User: A tyrosine in a loop of my target, a poly [ADP-ribose] polymerase from Emiliania huxleyi, sits against a cluster of side chains from a 64-residue minibinder.

Target sequence: MVRVPASSDEHDHVESDFRRSISAFFLQSRYRSGQQPQVLVEAVHRVQNRPQWRRYCLLRDELRLRERAPDDAAAMRRFERERLYHGTDEATADKIAHNNFNRSFCGKNATRLGHGSYFALHAGYSLRYAPPDGRGVRRIYACRIYVTYKDSQAYPEYLISFRLDK

Starting binder: MKIRDIKSKLGRLRVIEYENEETGRYTYHVYQIDDDGDDDDDEELLIAANLPLEELEKIIEDLQ

The predicted pose of the binder on its target:
Amino acid sequence: MVRVPASSDEHDHVESDFRRSISAFFLQSRYRSGQQPQVLVEAVHRVQNRPQWRRYCLLRDELRLRERAPDDAAAMRRFERERLYHGTDEATADKIAHNNFNRSFCGKNATRLGHGSYFALHAGYSLRYAPPDGRGVRRIYACRIYVTYKDSQAYPEYLISFRLDK
Amino acid sequence: MKIRDIKSKLGRLRVIEYENEETGRYTYHVYQIDDDGDDDDDEELLIAANLPLEELEKIIEDLQ
Repeated sequence: MVRVPASSDEHDHVESDFRRSISAFFLQSRYRSGQQPQVLVEAVHRVQNRPQWRRYCLLRDELRLRERAPDDAAAMRRFERERLYHGTDEATADKIAHNNFNRSFCGKNATRLGHGSYFALHAGYSLRYAPPDGRGVRRIYACRIYVTYKDSQAYPEYLISFRLDK
Repeated sequence: MKIRDIKSKLGRLRVIEYENEETGRYTYHVYQIDDDGDDDDDEELLIAANLPLEELEKIIEDLQ
């Protein structure tokens, strides 16, 4: 993983999307206005795993052809989304960075996500799966996901390390 | 595979249920439907993917 410079447009874009997503959750959930925690983004890391990215792209093309999905932008937004969020603990975050979400065994199930790999558009739903470590740092992956009714796959694009402050 | 629509605070949600053949457990995707009323071309926005039943229930409960 490569740290994204805090002064970069890439960092600003990822942080801005994350903040909007988690803020929407607070507005729609149980938090009252004066009880919302502050989100302190500590770092953004880009996952650079060319073999897993190429596998994601190949599988996406295969699934698109099987489903006979149109190749236009509106149809792609139906099946592929950027910035779905997956919360994780520290140990699991390291495994995902190395192995992706995929359970690559006999190959016949290469398109299935592994156990416990849930993804949500609102990062706040993923908070319950993102416990703090010994320093209070929580971890959420911002993922690209391709989903049909019968199949799904994901690529962890960014790891967002953050704290919640009362 | 089963498909059902439910009402929510975000409008109509479409829940896709399918069986994970490896575990025998059901897995769920949830879409938000942009229903314009006059058109069969409802747009689907994926809002959650690969959920187990208990997580589906929590999301639906939060959105009721």

How do the two fit together?

Expert: That is the target's Tyr149, hydrogen-bonded to binder Glu44. The binder's fourth strand makes backbone hydrogen bonds with target Phe119 and Leu121, and its helix lies against target Tyr118, Tyr125, Arg128 and Tyr129. All structures and binding effects here are computed, and would need experiments to confirm them.

User: I'm deciding whether to order the binder's Ala49→Leu mutant. Does it bind better or worse than the start?

Expert: Better, by prediction. On the fourth strand, alanine offers only a backbone hydrogen bond to target Phe119. Leucine keeps it and reaches target Leu113, Phe119, Ile145 and Val147, probably filling hydrophobic space that a methyl group leaves empty. Binder Arg14 and Tyr18 also gain hydrogen bonds to target Tyr149. This becomes the working design.

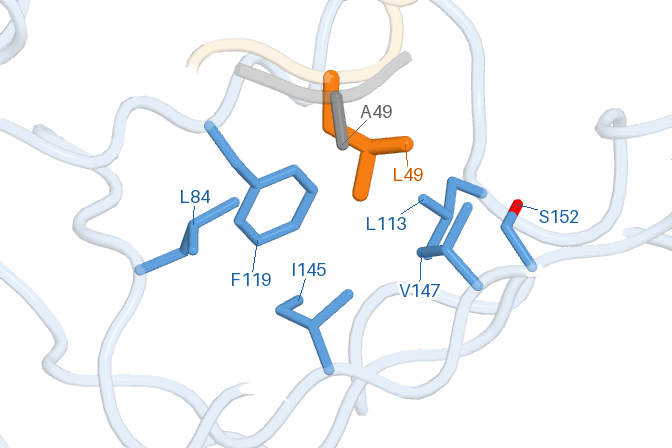
Ala49→Leu near target Leu113, Phe119, Ile145 and Val147, with the old side chain gray, the new one orange and target residues blue. Here and below, any dashes link polar atoms that lie close in one sampled model; a bond that most other predictions lack is treated as absent in the text.

User: Could Arg14→Asn/Lys58→Leu boost binding?

Expert: No, it is predicted to reduce binding. On the second strand, the shorter asparagine loses arginine's hydrogen bond to target Tyr149. In the helix, leucine removes a positive charge near target Arg128 but hardly reaches that residue, and binder Asp62 loses its salt bridge there. The lost bonds may outweigh any relief from repulsion.

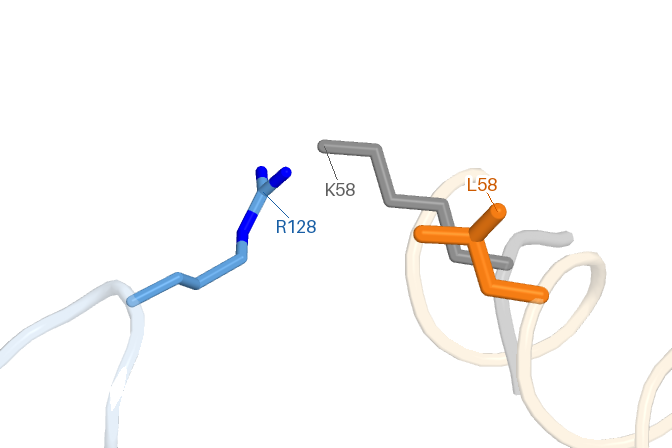
Lys58→Leu beside target Arg128.

User: What's the verdict on Ile3→Tyr/Leu63→Asn?

Expert: Unfavorable: weaker predicted binding. Ile3, on the first strand, rests against target Tyr149, whereas tyrosine finds no stable contact. At the helix end, Asn63 trades leucine's contacts with target Phe25 and Phe26 for a hydrogen bond to target Tyr125. Both edits give up nonpolar contact, so either could be responsible.

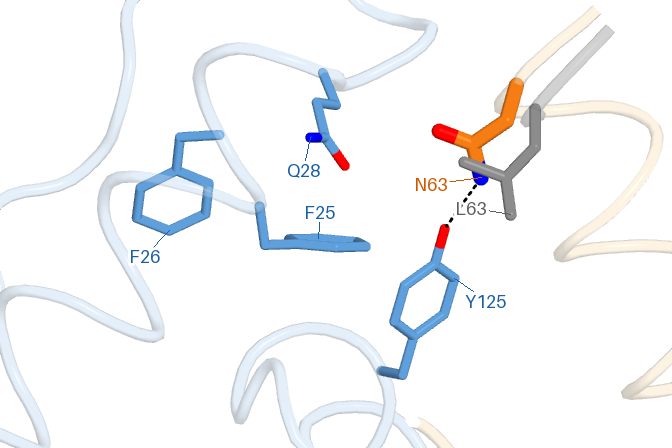
Leu63→Asn near target Phe25, Phe26 and Tyr125.

User: Does Tyr18→Gln/Leu46→Ile strengthen the binder's hold?

Expert: No, modelled binding gets much weaker. Gln18, on the second strand, still bonds to the backbone of target Tyr149 but loses the ring's contacts with that residue and target Ala110. Ile46, on the fourth strand, keeps target Leu84 and Val147 and adds Arg81. Binder Leu63 also leaves target Phe25 and Phe26. These changes don't clearly explain so large a drop.

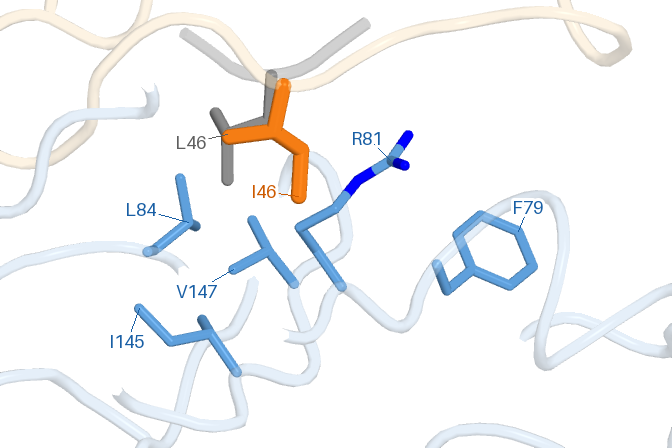
Leu46→Ile among target Arg81, Leu84 and Val147.

User: Can you tell me whether Glu44→Val improves or worsens binding?

Expert: It worsens it sharply in the prediction. Glu44, on the fourth strand, both lies against target Tyr149 and hydrogen-bonds to it. Valine is shorter and has no polar tip, and the mutant cannot be placed reliably on the target. I infer that the glutamate helps anchor the complex.

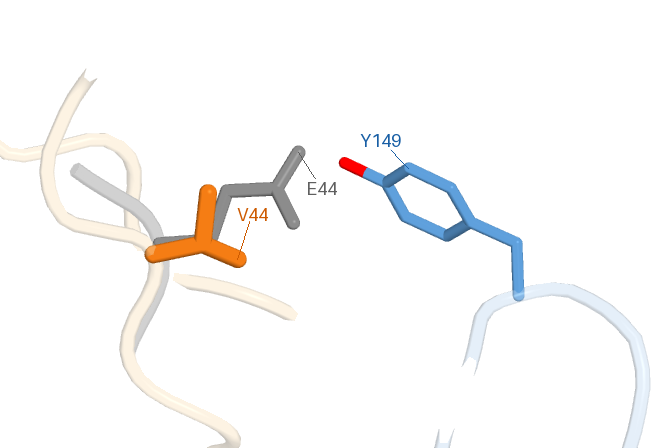
Glu44→Val beside target Tyr149.

User: Pick the word for Asn50→Ser/Asp62→Asn: stronger or weaker?

Expert: Weaker, as computed. Asn50, on the fourth strand, hydrogen-bonds to the backbone of target Gly114 and Ser117, and serine seems too short to do so. In the helix, neutral Asn62 loses aspartate's salt bridge to target Arg128. Either loss could matter.

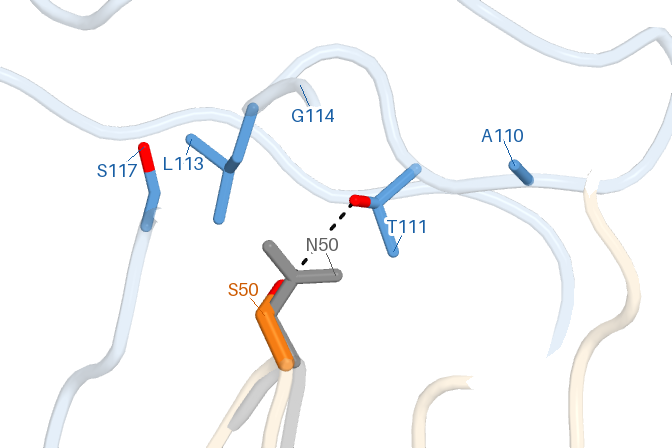
Asn50→Ser near target Leu113, Gly114 and Ser117.

User: Would Ile16→Lys bind better or worse than the working design?

Expert: Worse; predicted binding drops. Ile16, on the second strand, touches target Tyr149, while lysine settles on nothing. Binder Ile3, Arg14 and Tyr31 lose that tyrosine too, suggesting that a compact hydrophobic side chain here supports the whole cluster.

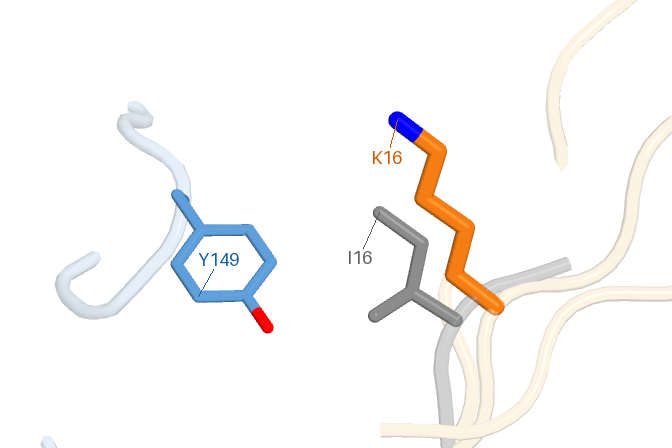
Ile16→Lys beside target Tyr149.

User: Could Glu44→Trp boost binding?

Expert: No, it is expected to reduce it. Tryptophan still lies against target Tyr149, and its backbone bonds to target Arg81, but glutamate's hydrogen bond to the tyrosine is gone. Binder Ile3, Arg14 and Tyr31 also lose hold of Tyr149. A larger surface apparently cannot replace the polar contact.

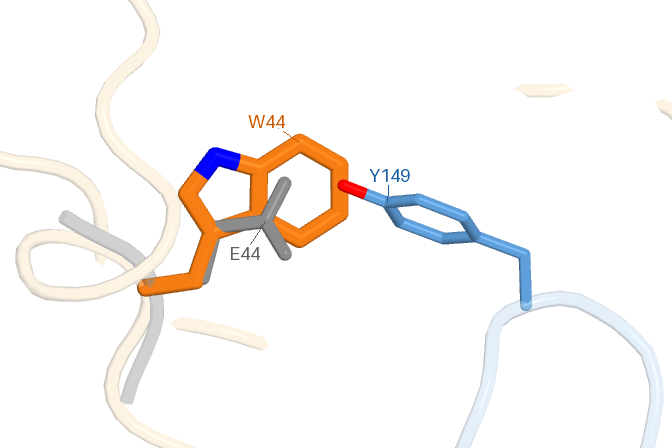
Glu44→Trp beside target Tyr149.

User: What's the verdict on Tyr18→Val/Leu49→Phe?

Expert: Unfavorable: the models give weaker binding. Val18 only grazes target Tyr149, losing the ring contact and hydrogen bond. Phe49 keeps leucine's partners and adds target Leu84 and Ser152. The loss at 18 may dominate, or phenylalanine may crowd the pocket; this pair cannot tell us which.

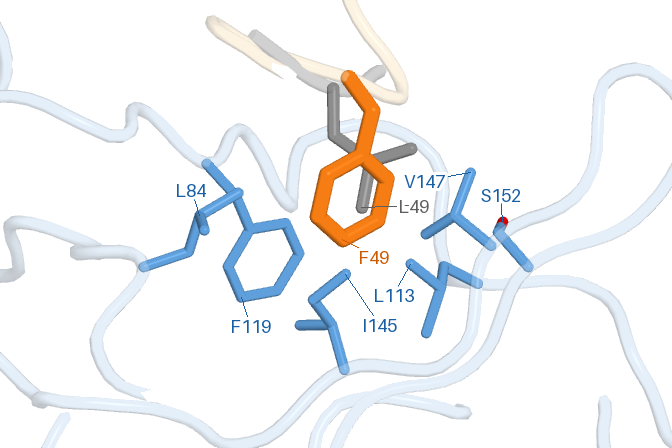
Leu49→Phe among target Leu84, Phe119, Ile145, Val147 and Ser152.

User: Does Leu51→Ala/Lys58→Glu strengthen the hold?

Expert: Yes, it strengthens predicted binding. Ala51, on the fourth strand, touches target Tyr118 as leucine does. Glu58 replaces a like-charge encounter with a salt bridge to target Arg128 and also meets target Tyr125, although binder Asp62 gives up its own bridge to Arg128. The charge reversal is a plausible cause, but it isn't tested alone. Both edits join the working design.

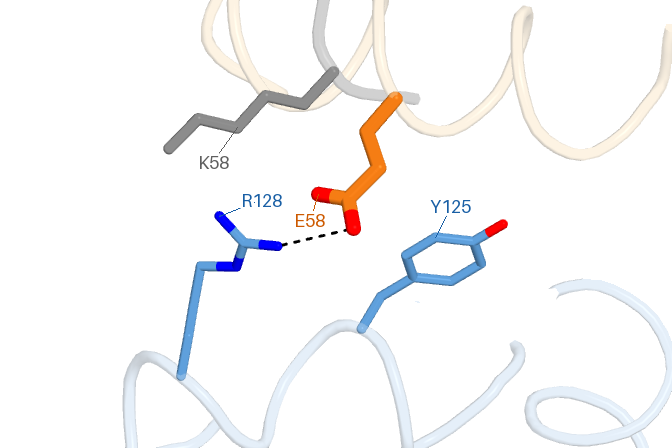
Lys58→Glu near target Tyr125 and Arg128.

User: Does Lys9→Arg/Thr23→Ser improve or worsen binding?

Expert: It improves it, according to the prediction. Both positions are in binder loops. Lys9 only brushes target Gln28, whereas arginine, with its longer reach, hydrogen-bonds to that residue's backbone. Neither threonine nor serine at 23 holds a target contact. The new bond may explain the gain, and both edits are carried forward.

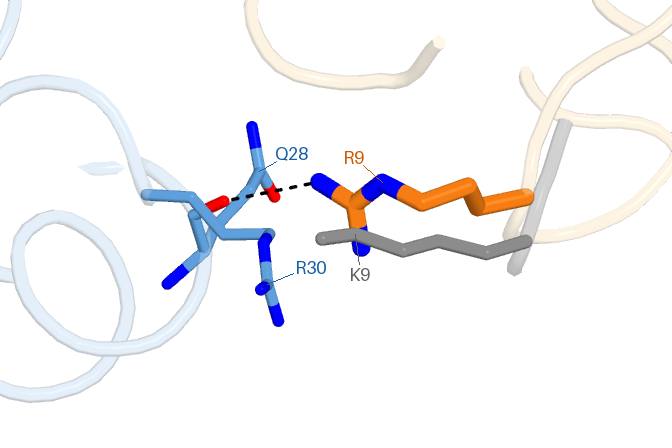
Lys9→Arg near target Gln28 and Arg30.

User: Stronger or weaker for His29→Asp/Asp42→Pro?

Expert: Weaker, by prediction. His29, on the third strand, sits lightly against target Val147, Thr148 and Ser152; aspartate instead pairs with target Arg112. Pro42 just grazes target Met76 from a loop position otherwise out of contact. Meanwhile, binder Arg14 and Glu44 lose their hydrogen bonds to target Tyr149, which may cost more than the salt bridge gains.

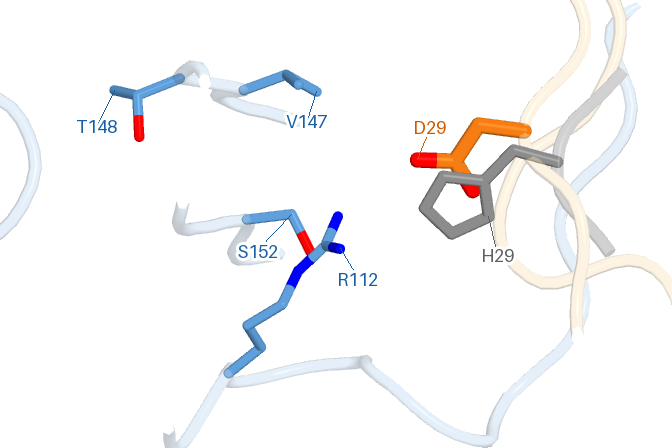
His29→Asp near target Arg112, Val147, Thr148 and Ser152.

User: And His29→Asp alone: better or worse than the working design?

Expert: Far worse; predicted binding falls steeply. No dependable bound arrangement emerges. Histidine's light contacts don't explain so much, but a negative charge may be poorly tolerated beside target Val147 and Thr148.

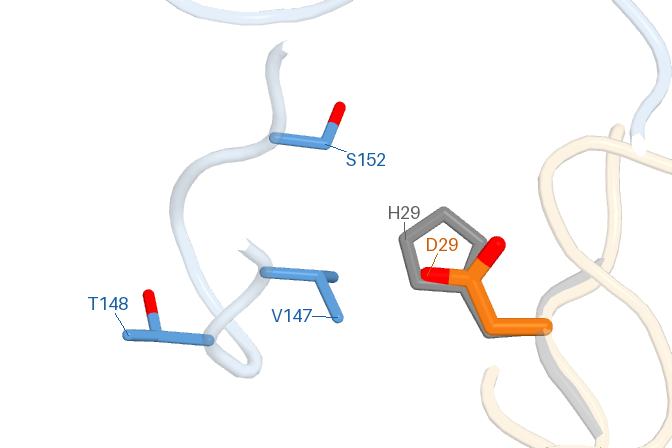
His29→Asp laid onto the earlier design's pose, near target Val147, Thr148 and Ser152.

User: Could Asp42→Pro/Glu61→Ala boost binding?

Expert: No, binding is expected to stay level. Position 42 has no lasting target contact with either side chain. Ala61 drops the helix glutamate's contact with the target's Tyr31 at no evident cost. This also points to Asp29 as the trouble in the earlier mutant containing Pro42. The working design is unchanged.

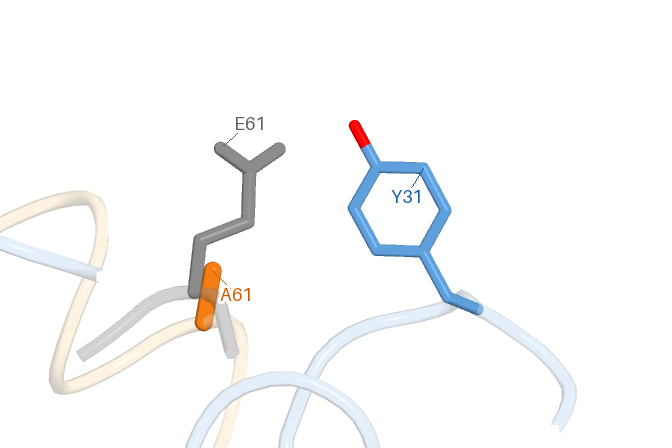
Glu61→Ala beside target Tyr31.

User: What's the verdict on Tyr18→Arg/Glu43→Asp?

Expert: Indifferent: no real change is predicted. Arg18 keeps the hydrogen bond to the backbone of target Tyr149 and swaps the ring's contact there for contact and a backbone bond with target Lys150, perhaps an even trade. Position 43, on the fourth strand, stays clear of the target either way. Neither edit is kept.

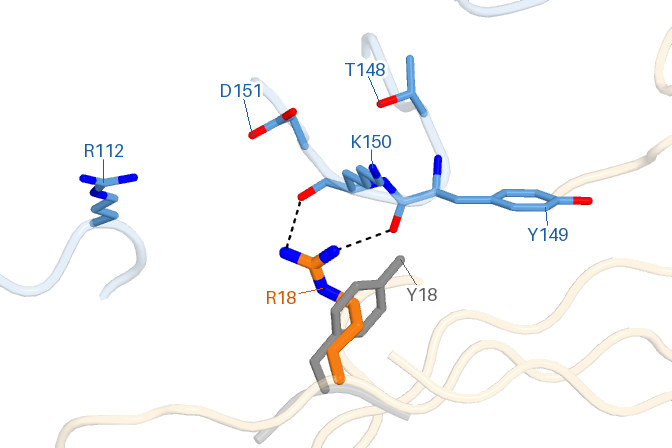
Tyr18→Arg near target Tyr149 and Lys150.

User: Does Glu44→Tyr strengthen the hold?

Expert: No, computed binding gets weaker. Tyrosine leaves target Tyr149 for Ala75 and Arg77, and the binder shifts, pulling its Met1, Ile3 and Arg14 off Tyr149 as well. As with valine and tryptophan, glutamate's combination of reach and hydrogen bonding seems hard to replace.

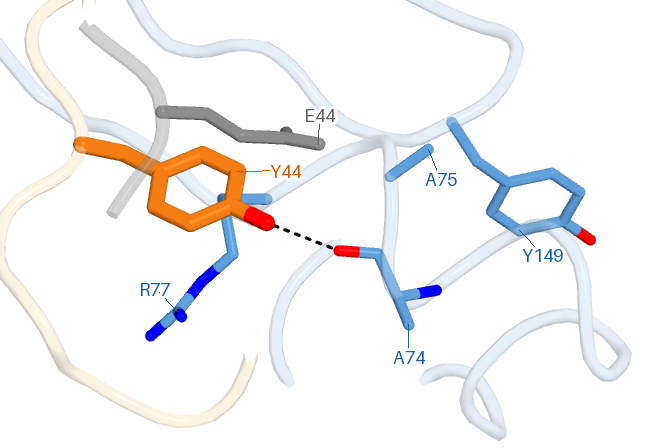
Glu44→Tyr with target Ala75, Arg77 and Tyr149.

User: Does Asn50→Pro/Gln64→Arg improve or worsen binding?

Expert: It greatly worsens predicted binding. The complex has no trustworthy placement. Proline cannot make asparagine's bonds to target Gly114 and Ser117, and it may distort the strand next to binder Leu49. Terminal Gln64 has no stable target contact to lose, so proline is the likelier culprit, though it isn't tested alone.

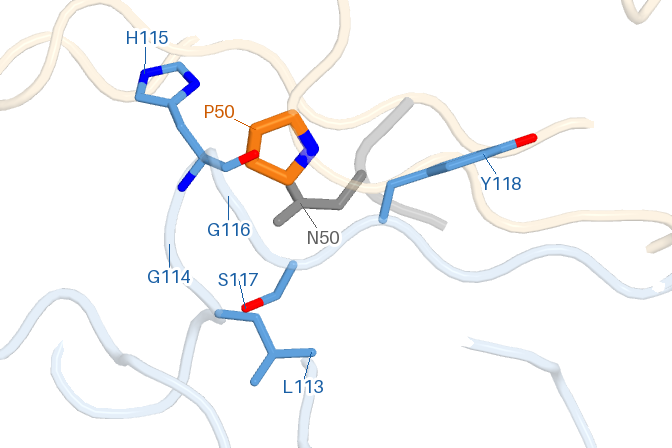
Asn50→Pro laid onto the earlier design's pose, near target Gly114, His115 and Ser117.

User: Stronger or weaker for His29→Asp/Glu43→Asp?

Expert: Weaker in the models. Asp29 again leaves histidine's neighbors for a salt bridge with target Arg112, while position 43 remains out of contact. The binder shifts, and its Met1, Ile3 and Arg14 lose target Tyr149. The new charge pair apparently does not compensate.

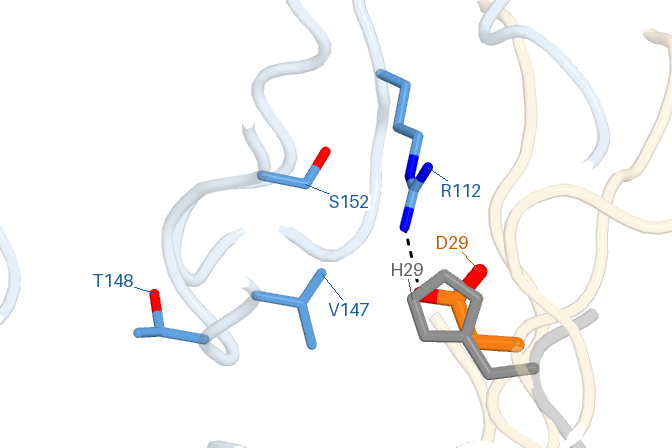
His29→Asp with target Arg112, Val147, Thr148 and Ser152.

User: Which design comes out best overall?

Expert: The one carrying Lys9→Arg/Thr23→Ser/Ala49→Leu/Leu51→Ala/Lys58→Glu. It is predicted to bind far better than the start, with a confidently modelled interface.

Final binder: MKIRDIKSRLGRLRVIEYENEESGRYTYHVYQIDDDGDDDDDEELLIALNAPLEELEEIIEDLQ

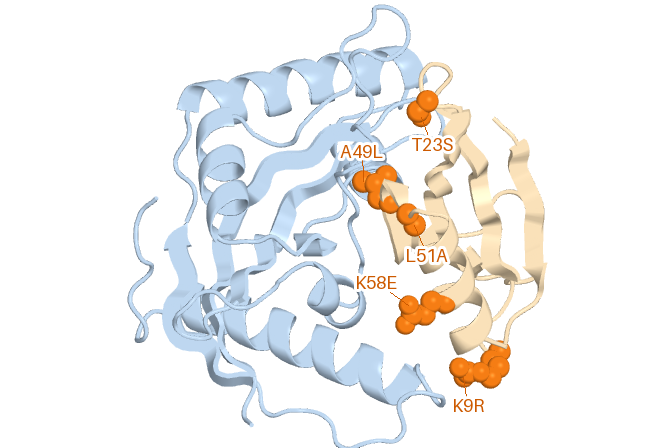
The whole final complex, with the target pale blue, the binder pale orange and side chains that differ from the start as orange spheres.

User: So what does this target want from a binder?

Expert: The predictions favor enclosing target Tyr149 with hydrophobic side chains, such as binder Ile3 and Ile16, and hydrogen-bonding partners: Glu44, Arg14 and either tyrosine or arginine at 18. Single edits give the clearest support for Glu44 and Ile16.

Along the fourth strand, they favor backbone pairing with target Phe119 and Leu121, leucines at binder 46 and 49 against the hydrophobic patch, and Asn50 reaching the backbone of target Gly114 and Ser117. On the helix, acidic side chains such as Glu55 and Glu58 suit target Arg128, while loop residue Arg9 reaches target Gln28. Several of these preferences rest on paired edits and are less certain.

The predictions argue against aspartate at binder 29, lysine at 16, valine or large aromatics at 44, and probably proline at 50. Above all, avoid buying a new contact at the price of the cluster around target Tyr149.